Mutations at the interface between a nanobody and a GRAM domain-containing protein

The target was a GRAM domain-containing protein from Teleostei: MALNRNHSQNGGVLINNGESVLRECKNVELSFTDFTSKTDLLKGTKKGSVYLTPYRMLFVSTNARDGLGSFMFPYYLMN

The starting binder was this nanobody, numbered sequentially along the chain: QVQLVESGGRLVQTGGSLRLSCAASGDTSSIADQGWFRQAPGKEREFVAAILSSGGIRYYADSVAGRFTISRDNAKNTVALQMNSLKPEDTAIYYCAALPKGPRDPDDLYWGQGTQVTVSS

Predicted complex (target, then binder):
Amino acid sequence: MALNRNHSQNGGVLINNGESVLRECKNVELSFTDFTSKTDLLKGTKKGSVYLTPYRMLFVSTNARDGLGSFMFPYYLMN
Amino acid sequence: QVQLVESGGRLVQTGGSLRLSCAASGDTSSIADQGWFRQAPGKEREFVAAILSSGGIRYYADSVAGRFTISRDNAKNTVALQMNSLKPEDTAIYYCAALPKGPRDPDDLYWGQGTQVTVSS
Repeated sequence: MALNRNHSQNGGVLINNGESVLRECKNVELSFTDFTSKTDLLKGTKKGSVYLTPYRMLFVSTNARDGLGSFMFPYYLMN
Repeated sequence: QVQLVESGGRLVQTGGSLRLSCAASGDTSSIADQGWFRQAPGKEREFVAAILSSGGIRYYADSVAGRFTISRDNAKNTVALQMNSLKPEDTAIYYCAALPKGPRDPDDLYWGQGTQVTVSS
């Protein structure tokens, strides 16, 4: 996974050239339970947009003051 | 492939609660994300809630956040949607959905047949 690597300064999502967005879910609240022991950045509820690609899940925050601007989880790390 | 079967939809009064369940079978190890969508008459199917990985990442549409809770039982290959404080605007057919891992055609989600939820005023 990656933290704060997939958003532009203007709040857009950054993905690879040729990578398609299969699903965009705007106006979502995101929360973490299994990852919160790794960093304070993942604590609490985050508001923003979720983007699903063939290879990964991406989240981009709509809150400019959120320490987590973006979050990426590659599907190959799932059980 | 993967088969998804929803259950639990019924008529409830405003302010009531309801629990939906989605059982997955087949090649379930190929699933990356599972969730719920809903479709009211005359409207497009809209996102409701999703759960990723072993349940450590959950996300909700703003319209249901704080009222709905998604959970997963990996031992039973089931995903549940607990719906509290129901409103008439929650009336819809609720579809379980699964996003497969790896390269595939765009918009190739697995879908269940749907379960009707009706919230009376």

All structures and effects on binding described here came from computational prediction, and none was measured in a laboratory.

1. The first round changed the binder's serine 54 to glycine in CDR2 and arginine 104 to lysine in CDR3, and computed binding went up. Arg104 had rested on target Pro54 and hydrogen-bonded to its backbone, whereas Lys104 found no lasting partner. Binder Gly56, however, gained a backbone-to-backbone hydrogen bond with target Asp34, perhaps because the nearby glycine let the loop turn more freely. Both mutations entered the running best.

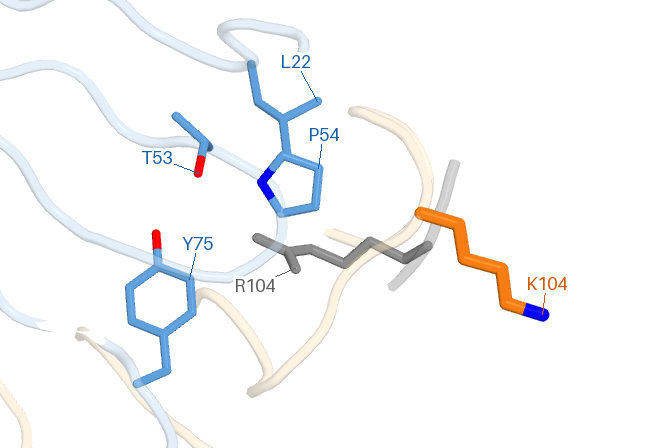
Arginine 104 to lysine, with the old side chain in gray, the new one in orange, and target Leu22, Thr53, Pro54 and Tyr75 in blue. Dashes in these pictures mark polar contacts in a single prediction; a bond that most other predictions lack is treated as absent in the text.

2. Leucine 52 to lysine in CDR2, with lysine 101 to phenylalanine in CDR3, ranked far lower than the running best. Binder Leu52 had lain against target Met57 and Met78, while the lysine met target Phe73 instead. Position 101 touched target Tyr75 with either side chain. Placing a charge in a hydrophobic patch was a plausible cost, although the mutations were not tested separately.

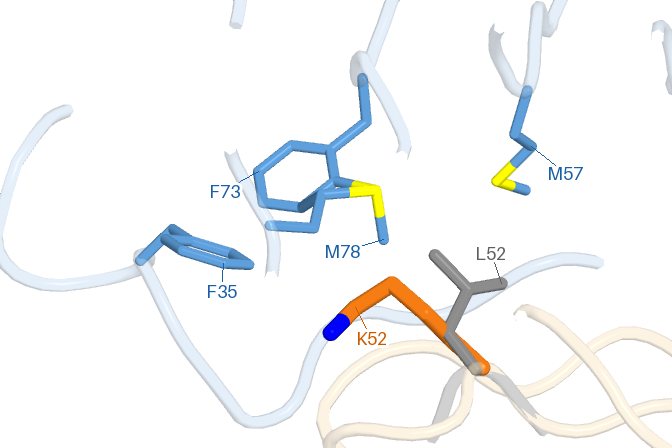
Leucine 52 to lysine, beside target Phe35, Met57, Phe73 and Met78.

3. Glycine 55 to aspartate in CDR2 and leucine 109 to isoleucine in CDR3 were strongly disfavored by the calculation. The Gly55 backbone had hydrogen-bonded to target Thr33, and Leu109 had leaned on target Arg23. The variant could not be placed reliably on the target, so the fate of those contacts was unknown.

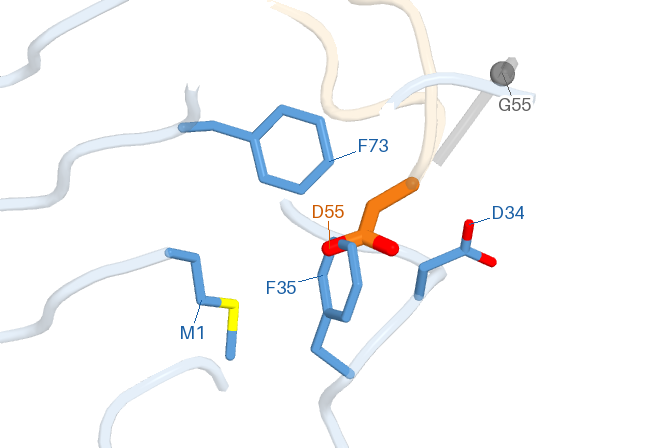
Glycine 55 to aspartate, overlaid on the earlier pose near target Asp34, Phe35 and Phe73.

4. With alanine 32 to serine in CDR1 and tyrosine 59 to arginine in CDR2, computed binding went down sharply. Ala32 had touched target Tyr75, and the Tyr59 ring had covered target Leu30 and Val50. No dependable arrangement of the complex emerged. A charged arginine would probably suit that aliphatic surface poorly, though the serine may also have contributed.

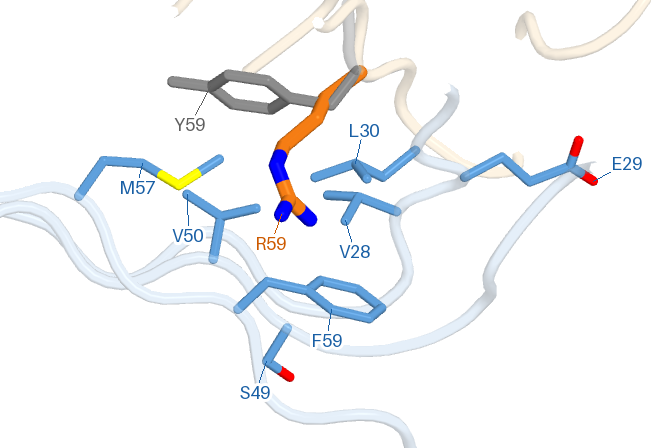
Tyrosine 59 to arginine, overlaid on the earlier pose near target Val28, Leu30 and Val50.

5. Isoleucine 57 to valine, paired with tyrosine 59 to arginine, was computed to be highly unfavorable. Ile57, also in CDR2, had nestled among target Leu30, Phe32, Phe35 and Phe71, and valine offered less carbon to fill that space. The binder's placement was again uncertain, which cast suspicion on the arginine shared with the previous round.

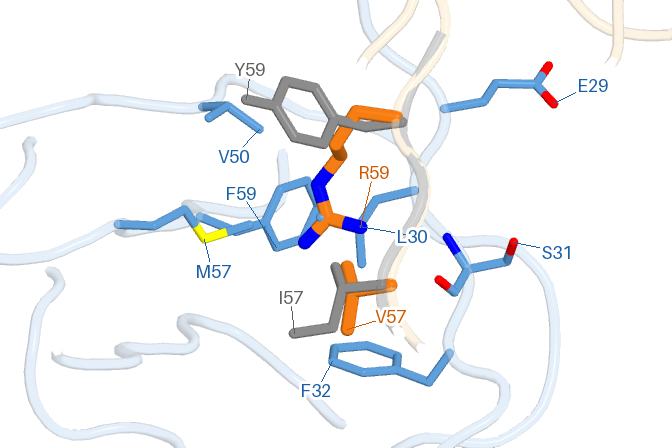
Isoleucine 57 to valine and tyrosine 59 to arginine, superimposed on the earlier pose beside target Leu30, Phe32 and Val50.

6. Arginine 58 to tryptophan in CDR2 and proline 106 to isoleucine in CDR3 ranked much lower. Arg58 had paired its backbone with that of target Ser31, and Pro106 had rested against target Leu22. Added bulk or a loosened CDR3 could have been responsible, but the predicted complex was too uncertain to tell.

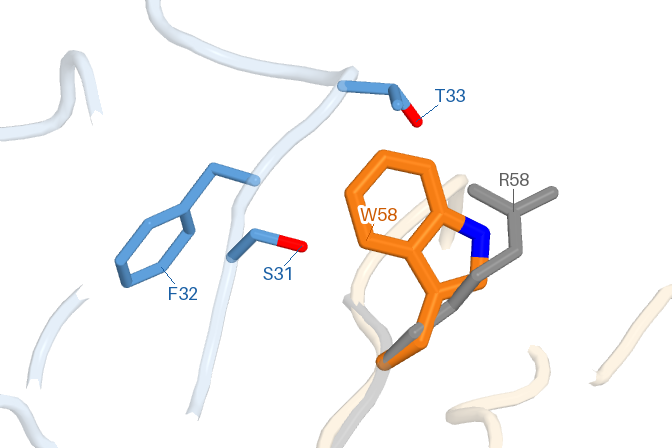
Arginine 58 to tryptophan, superimposed on the earlier pose beside target Ser31, Phe32 and Thr33.

7. Glycine 55 to tyrosine, with leucine 109 to isoleucine, was disfavored by the calculation. The new ring reached target Phe35, Phe73, Leu77 and Met78 and hydrogen-bonded to the Leu77 backbone. In exchange, the backbone bonds from position 55 to target Thr33 and from Gly56 to target Asp34 disappeared, and Ile109 left target Arg23. This variant differed from that of round 3 only at position 55, so tyrosine was better tolerated there than aspartate.

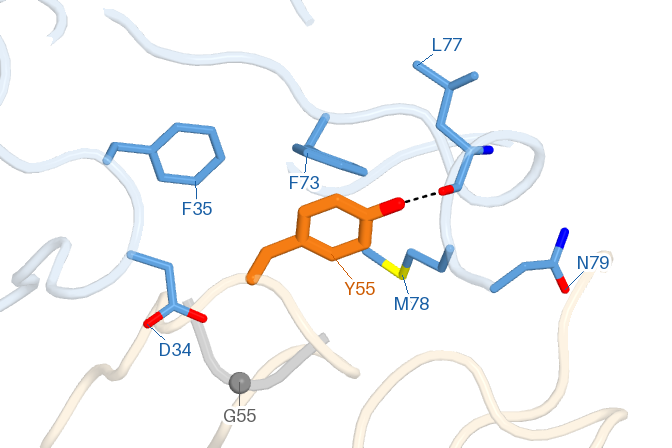
Glycine 55 to tyrosine, with the old binder laid onto the new pose, near target Phe35, Phe73, Leu77 and Met78.

8. After glycine 56 to serine and tyrosine 59 to phenylalanine, computed binding went down. The phenylalanine kept target Leu30 and Val50 and added target Val28, Met57 and Phe59. Ser56 touched target Phe35 but lacked the backbone bond to target Asp34. Binder Phe37, Gly55 and Ile57 also parted from target Arg23, Thr33 and Leu30, respectively, and these losses may have outweighed the broader hydrophobic contact.

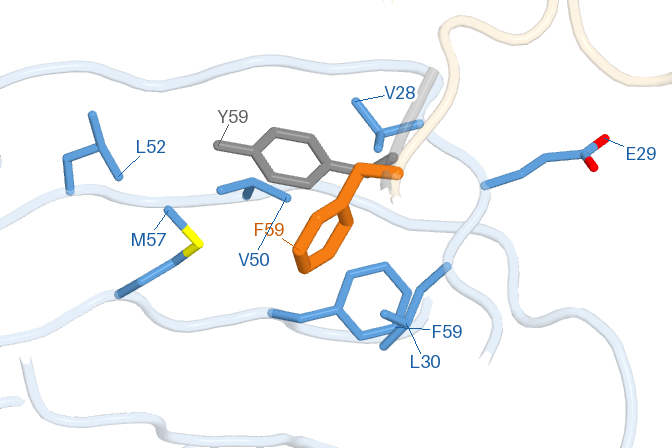
Tyrosine 59 to phenylalanine, among target Val28, Leu30, Val50, Met57 and Phe59.

9. Serine 53 to glutamine and glycine 55 to arginine, both in CDR2, ranked lower. Position 53 only grazed target Met78 before and after. Arg55 reached target Phe73 and the Leu77 backbone, giving up the bond to target Thr33. Binder Leu52 lost target Met57, and Gly56 lost its bond to target Asp34. As in round 7, a side chain at 55 seemed to disturb the loop's backbone pairing.

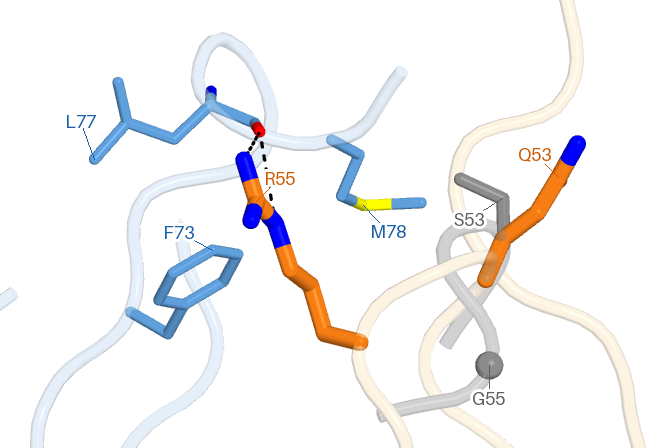
Serine 53 to glutamine and glycine 55 to arginine, with the old binder laid onto the new pose, near target Phe73, Leu77 and Met78.

10. Tyrosine 59 to threonine and glycine 102 to proline were computed to be very unfavorable. The short threonine retained target Leu30 and bonded to the backbone of target Glu29, but no longer reached Val50. In CDR3, the backbone bond from position 102 to target Pro54 vanished, consistent with proline's lack of an amide hydrogen. Binder Leu99 also separated from target Leu52.

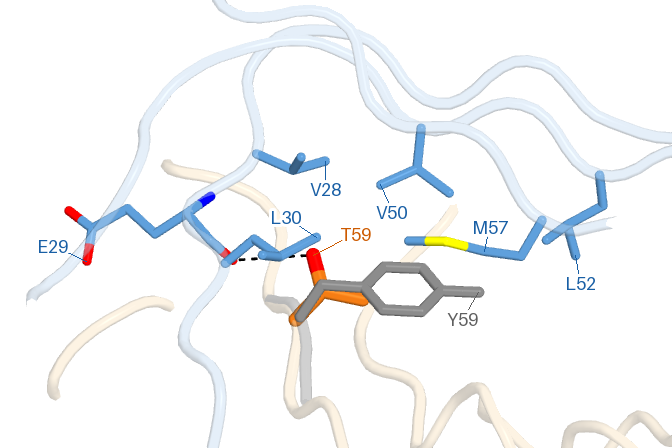
Tyrosine 59 to threonine, beside target Glu29, Leu30 and Val50.

11. With isoleucine 57 to tyrosine and tyrosine 59 to isoleucine, the design ranked far lower. The original side chains had shared target Leu30 within a hydrophobic surface that included Phe32, Phe71 and Val50. The swap yielded no trustworthy binding mode despite preserving composition, suggesting that shape mattered at one or both positions.

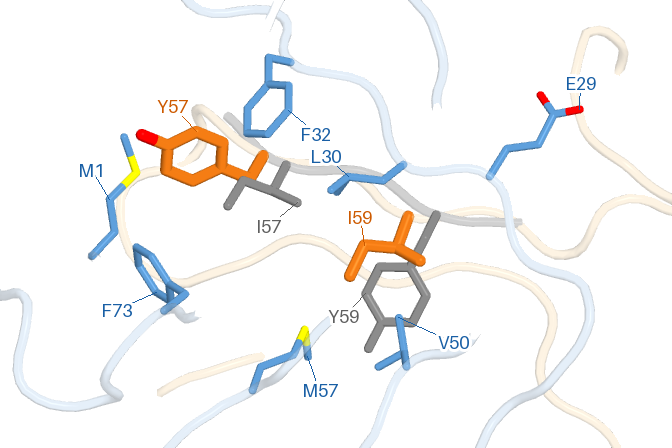
Isoleucine 57 to tyrosine and tyrosine 59 to isoleucine, near target Leu30, Phe32 and Val50.

12. Glycine 54 to tyrosine together with glycine 55 to tyrosine sent computed binding steeply down. The rings found target Tyr76 and Phe73, respectively. Meanwhile, the bonds from position 55 to target Thr33 and from Gly56 to target Asp34 were lost, and binder Leu52 came away from target Met78. New aromatic contacts apparently could not replace the fit of the glycine-rich turn.

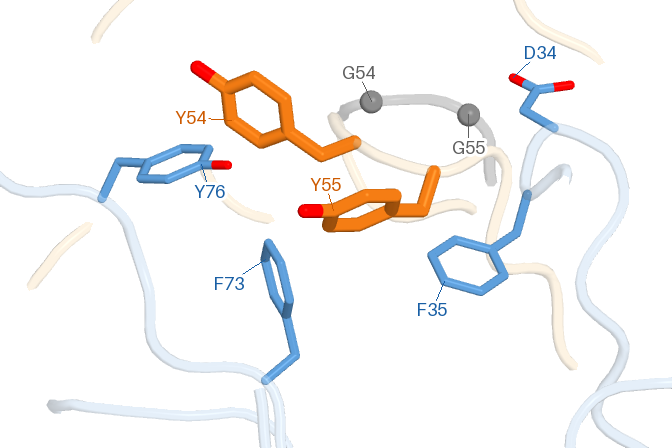
Glycines 54 and 55 to tyrosine, with the old binder laid onto the new pose, near target Asp34, Phe73 and Tyr76.

13. Serine 53 to tryptophan and glycine 56 to leucine were heavily disfavored by the calculation. Trp53 spread over target Met57, Phe73 and Met78, and Leu56 met target Leu30 and Phe32, but the binder sat differently. The backbone at 56 now paired with target Ser31 instead of Thr33 and Asp34, suggesting that the added bulk had shifted the strand out of register.

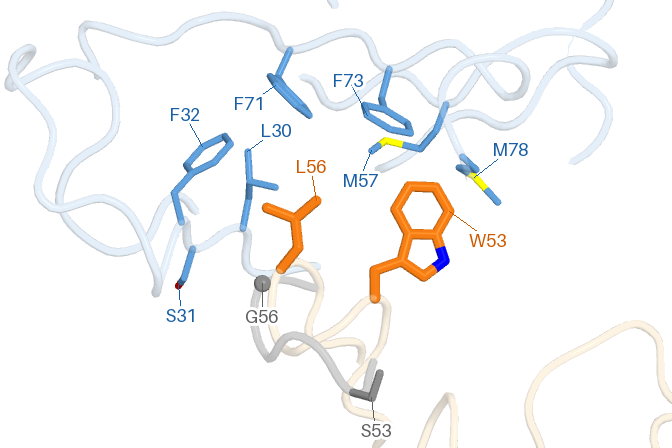
Serine 53 to tryptophan and glycine 56 to leucine, with the old binder laid onto the new pose, near target Ser31, Phe32, Phe73 and Met78.

14. Isoleucine 57 to tyrosine, with aspartate 105 to threonine in CDR3, ranked much lower. Tyr57 kept target Phe32 and Phe71 but traded Leu30 and Phe35 for Phe73, and neighboring binder Gly56 lost its bond to target Asp34. Position 105 only brushed target Leu22 in either form, so the oversized ring was the likelier cause.

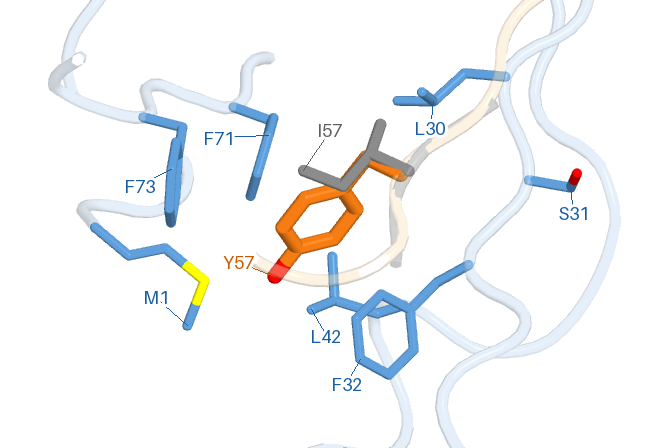
Isoleucine 57 to tyrosine, among target Leu30, Phe32, Phe71 and Phe73.

15. Glycine 56 to valine and isoleucine 57 to leucine were computed to be strongly unfavorable. Val56 stayed bonded to target Thr33 but merely rested against Asp34, and Leu57 exchanged target Phe35 for Met57. Branched valine may have resisted a conformation open to glycine, although these modest contact changes did not fully explain so large a drop.

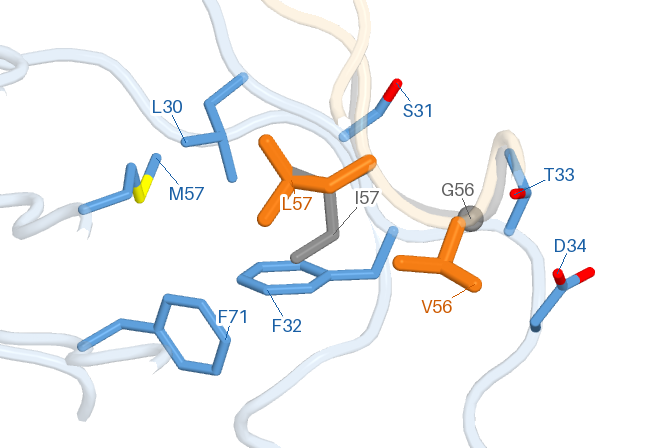
Glycine 56 to valine and isoleucine 57 to leucine, beside target Phe32, Thr33, Asp34 and Met57.

16. Arginine 58 to serine, with leucine 99 to tyrosine in CDR3, was favored by the calculation. Ser58 preserved the backbone bond to target Ser31. Tyr99 kept target Leu52 and contacted Arg23 in place of Tyr75. Binder Asp33 in CDR1 gained a salt bridge with that same arginine, and binder Lys101 reached target Met78. A polar ring may have suited this boundary between charged and hydrophobic surface. Both mutations were carried forward.

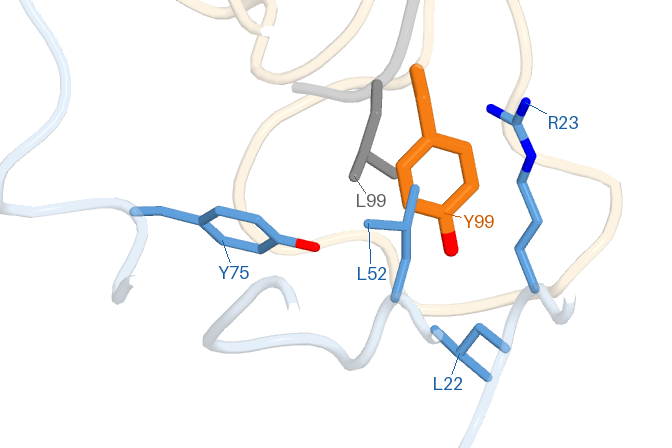
Leucine 99 to tyrosine, near target Leu22, Arg23, Leu52 and Tyr75.

17. Tyrosine 99 to histidine and aspartate 107 to glycine, both in CDR3, ranked higher. The smaller ring held target Arg23 and Leu52 and added Leu22. Binder Lys104 also reached Leu22 as Pro103 left it, and Gly107 grazed it where the aspartate had made no stable contact. Binder Asp33 and Lys101 lost target Leu52 and Met78, respectively. Either mutation could have helped the loop settle, and both joined the running best.

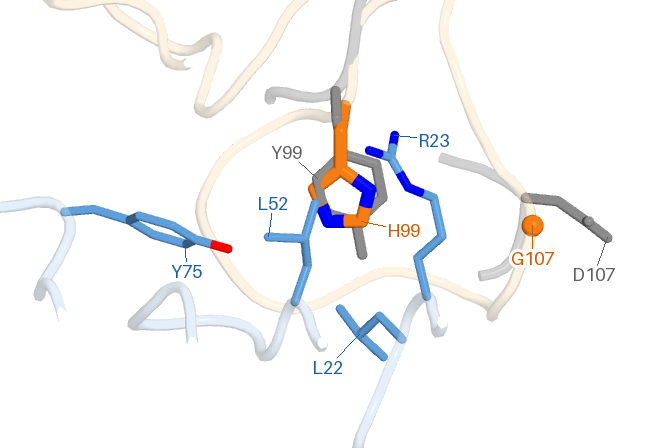
Tyrosine 99 to histidine and aspartate 107 to glycine, near target Leu22, Arg23 and Leu52.

18. With serine 58 to arginine and histidine 99 to valine, computed binding went down. Position 58 again kept its backbone bond. Val99 touched target Leu52 and Tyr75 but neither Leu22 nor Arg23, and binder Asp33 abandoned its salt bridge for a hydrogen bond to target Tyr75. Binder Leu52 also lost target Met57 and Met78. The bridge may have depended on a ring at 99, though Ser58 had always accompanied that ring.

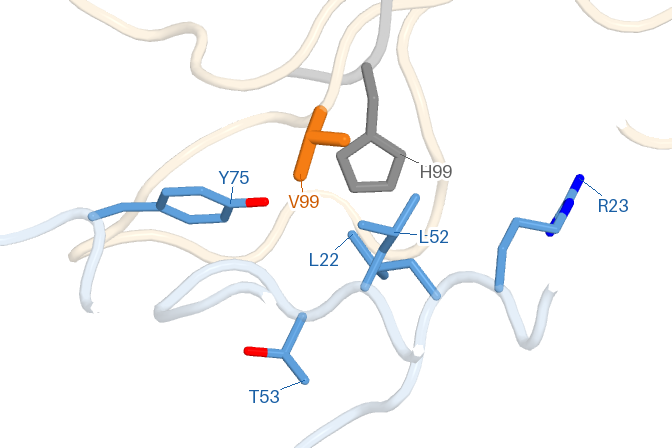
Histidine 99 to valine, beside target Leu22, Arg23, Leu52 and Tyr75.

19. Tyrosine 59 to leucine and glycine 107 to aspartate ranked far lower. In the running best, Tyr59 hydrogen-bonded to target Arg23 and covered Cys25, Val28, Leu30 and Val50. Leucine, shorter and without a hydroxyl, lost Arg23 and Cys25, while Asp107 found no steady partner. The salt bridge from binder Asp33 broke too, and binder Leu52 and Ile57 left target Met57 and Leu30, respectively. The tyrosine may therefore have helped to position target Arg23.

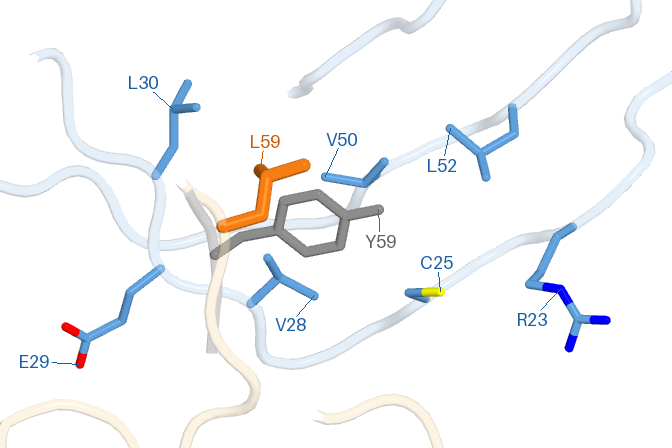
Tyrosine 59 to leucine, among target Arg23, Cys25, Val28, Leu30 and Val50.

The best design overall came from round 17 and ranked far higher than the start, with a confidently predicted interface. It carried serine 54 to glycine, arginine 58 to serine, leucine 99 to histidine, arginine 104 to lysine and aspartate 107 to glycine.

Its sequence was: QVQLVESGGRLVQTGGSLRLSCAASGDTSSIADQGWFRQAPGKEREFVAAILSGGGISYYADSVAGRFTISRDNAKNTVALQMNSLKPEDTAIYYCAAHPKGPKDPGDLYWGQGTQVTVSS

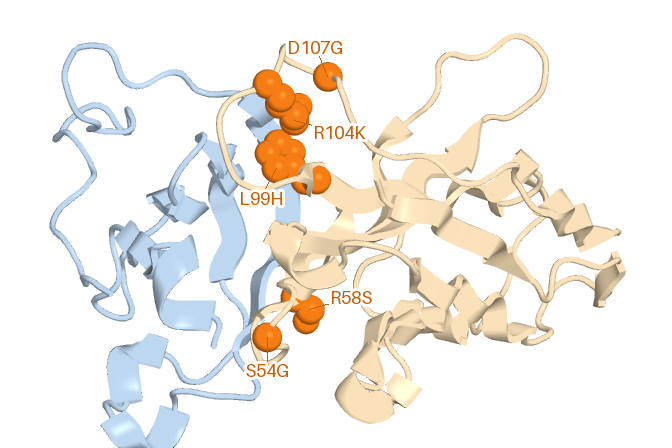
The final complex, with the target in pale blue, the binder in pale orange and the side chains that differ from the start as orange spheres.

The predictions favored a binder that paired its backbone along the target's strand and adjoining loop, joining binder Gly56, Ser58, Tyr60 and Asp62 to the target stretch from Asp34 back to Asn27. Beside this pairing, they favored hydrophobic side chains of particular shapes: binder Leu52 against target Met57 and Met78, Ile57 among target Leu30, Phe32, Phe35 and Phe71, and Tyr59 across target Leu30 and Val50 with its hydroxyl available to Arg23. Around target Leu22 and Arg23, the preferred combination was a polar ring at binder position 99, histidine in the best design, and an acidic residue at 33. Glycine at 102 preserved the backbone bond to target Pro54.

The calculation disfavored variants with side chains added at binder positions 55 or 56, a positive charge at 52 or 59, proline at 102, or any tested replacement of Ile57 or Tyr59. Because mutations came in pairs, these preferences remained inferences. The most consistent was that extra side-chain contact from CDR2 did not raise predicted binding when its backbone hydrogen bonds were lost in exchange.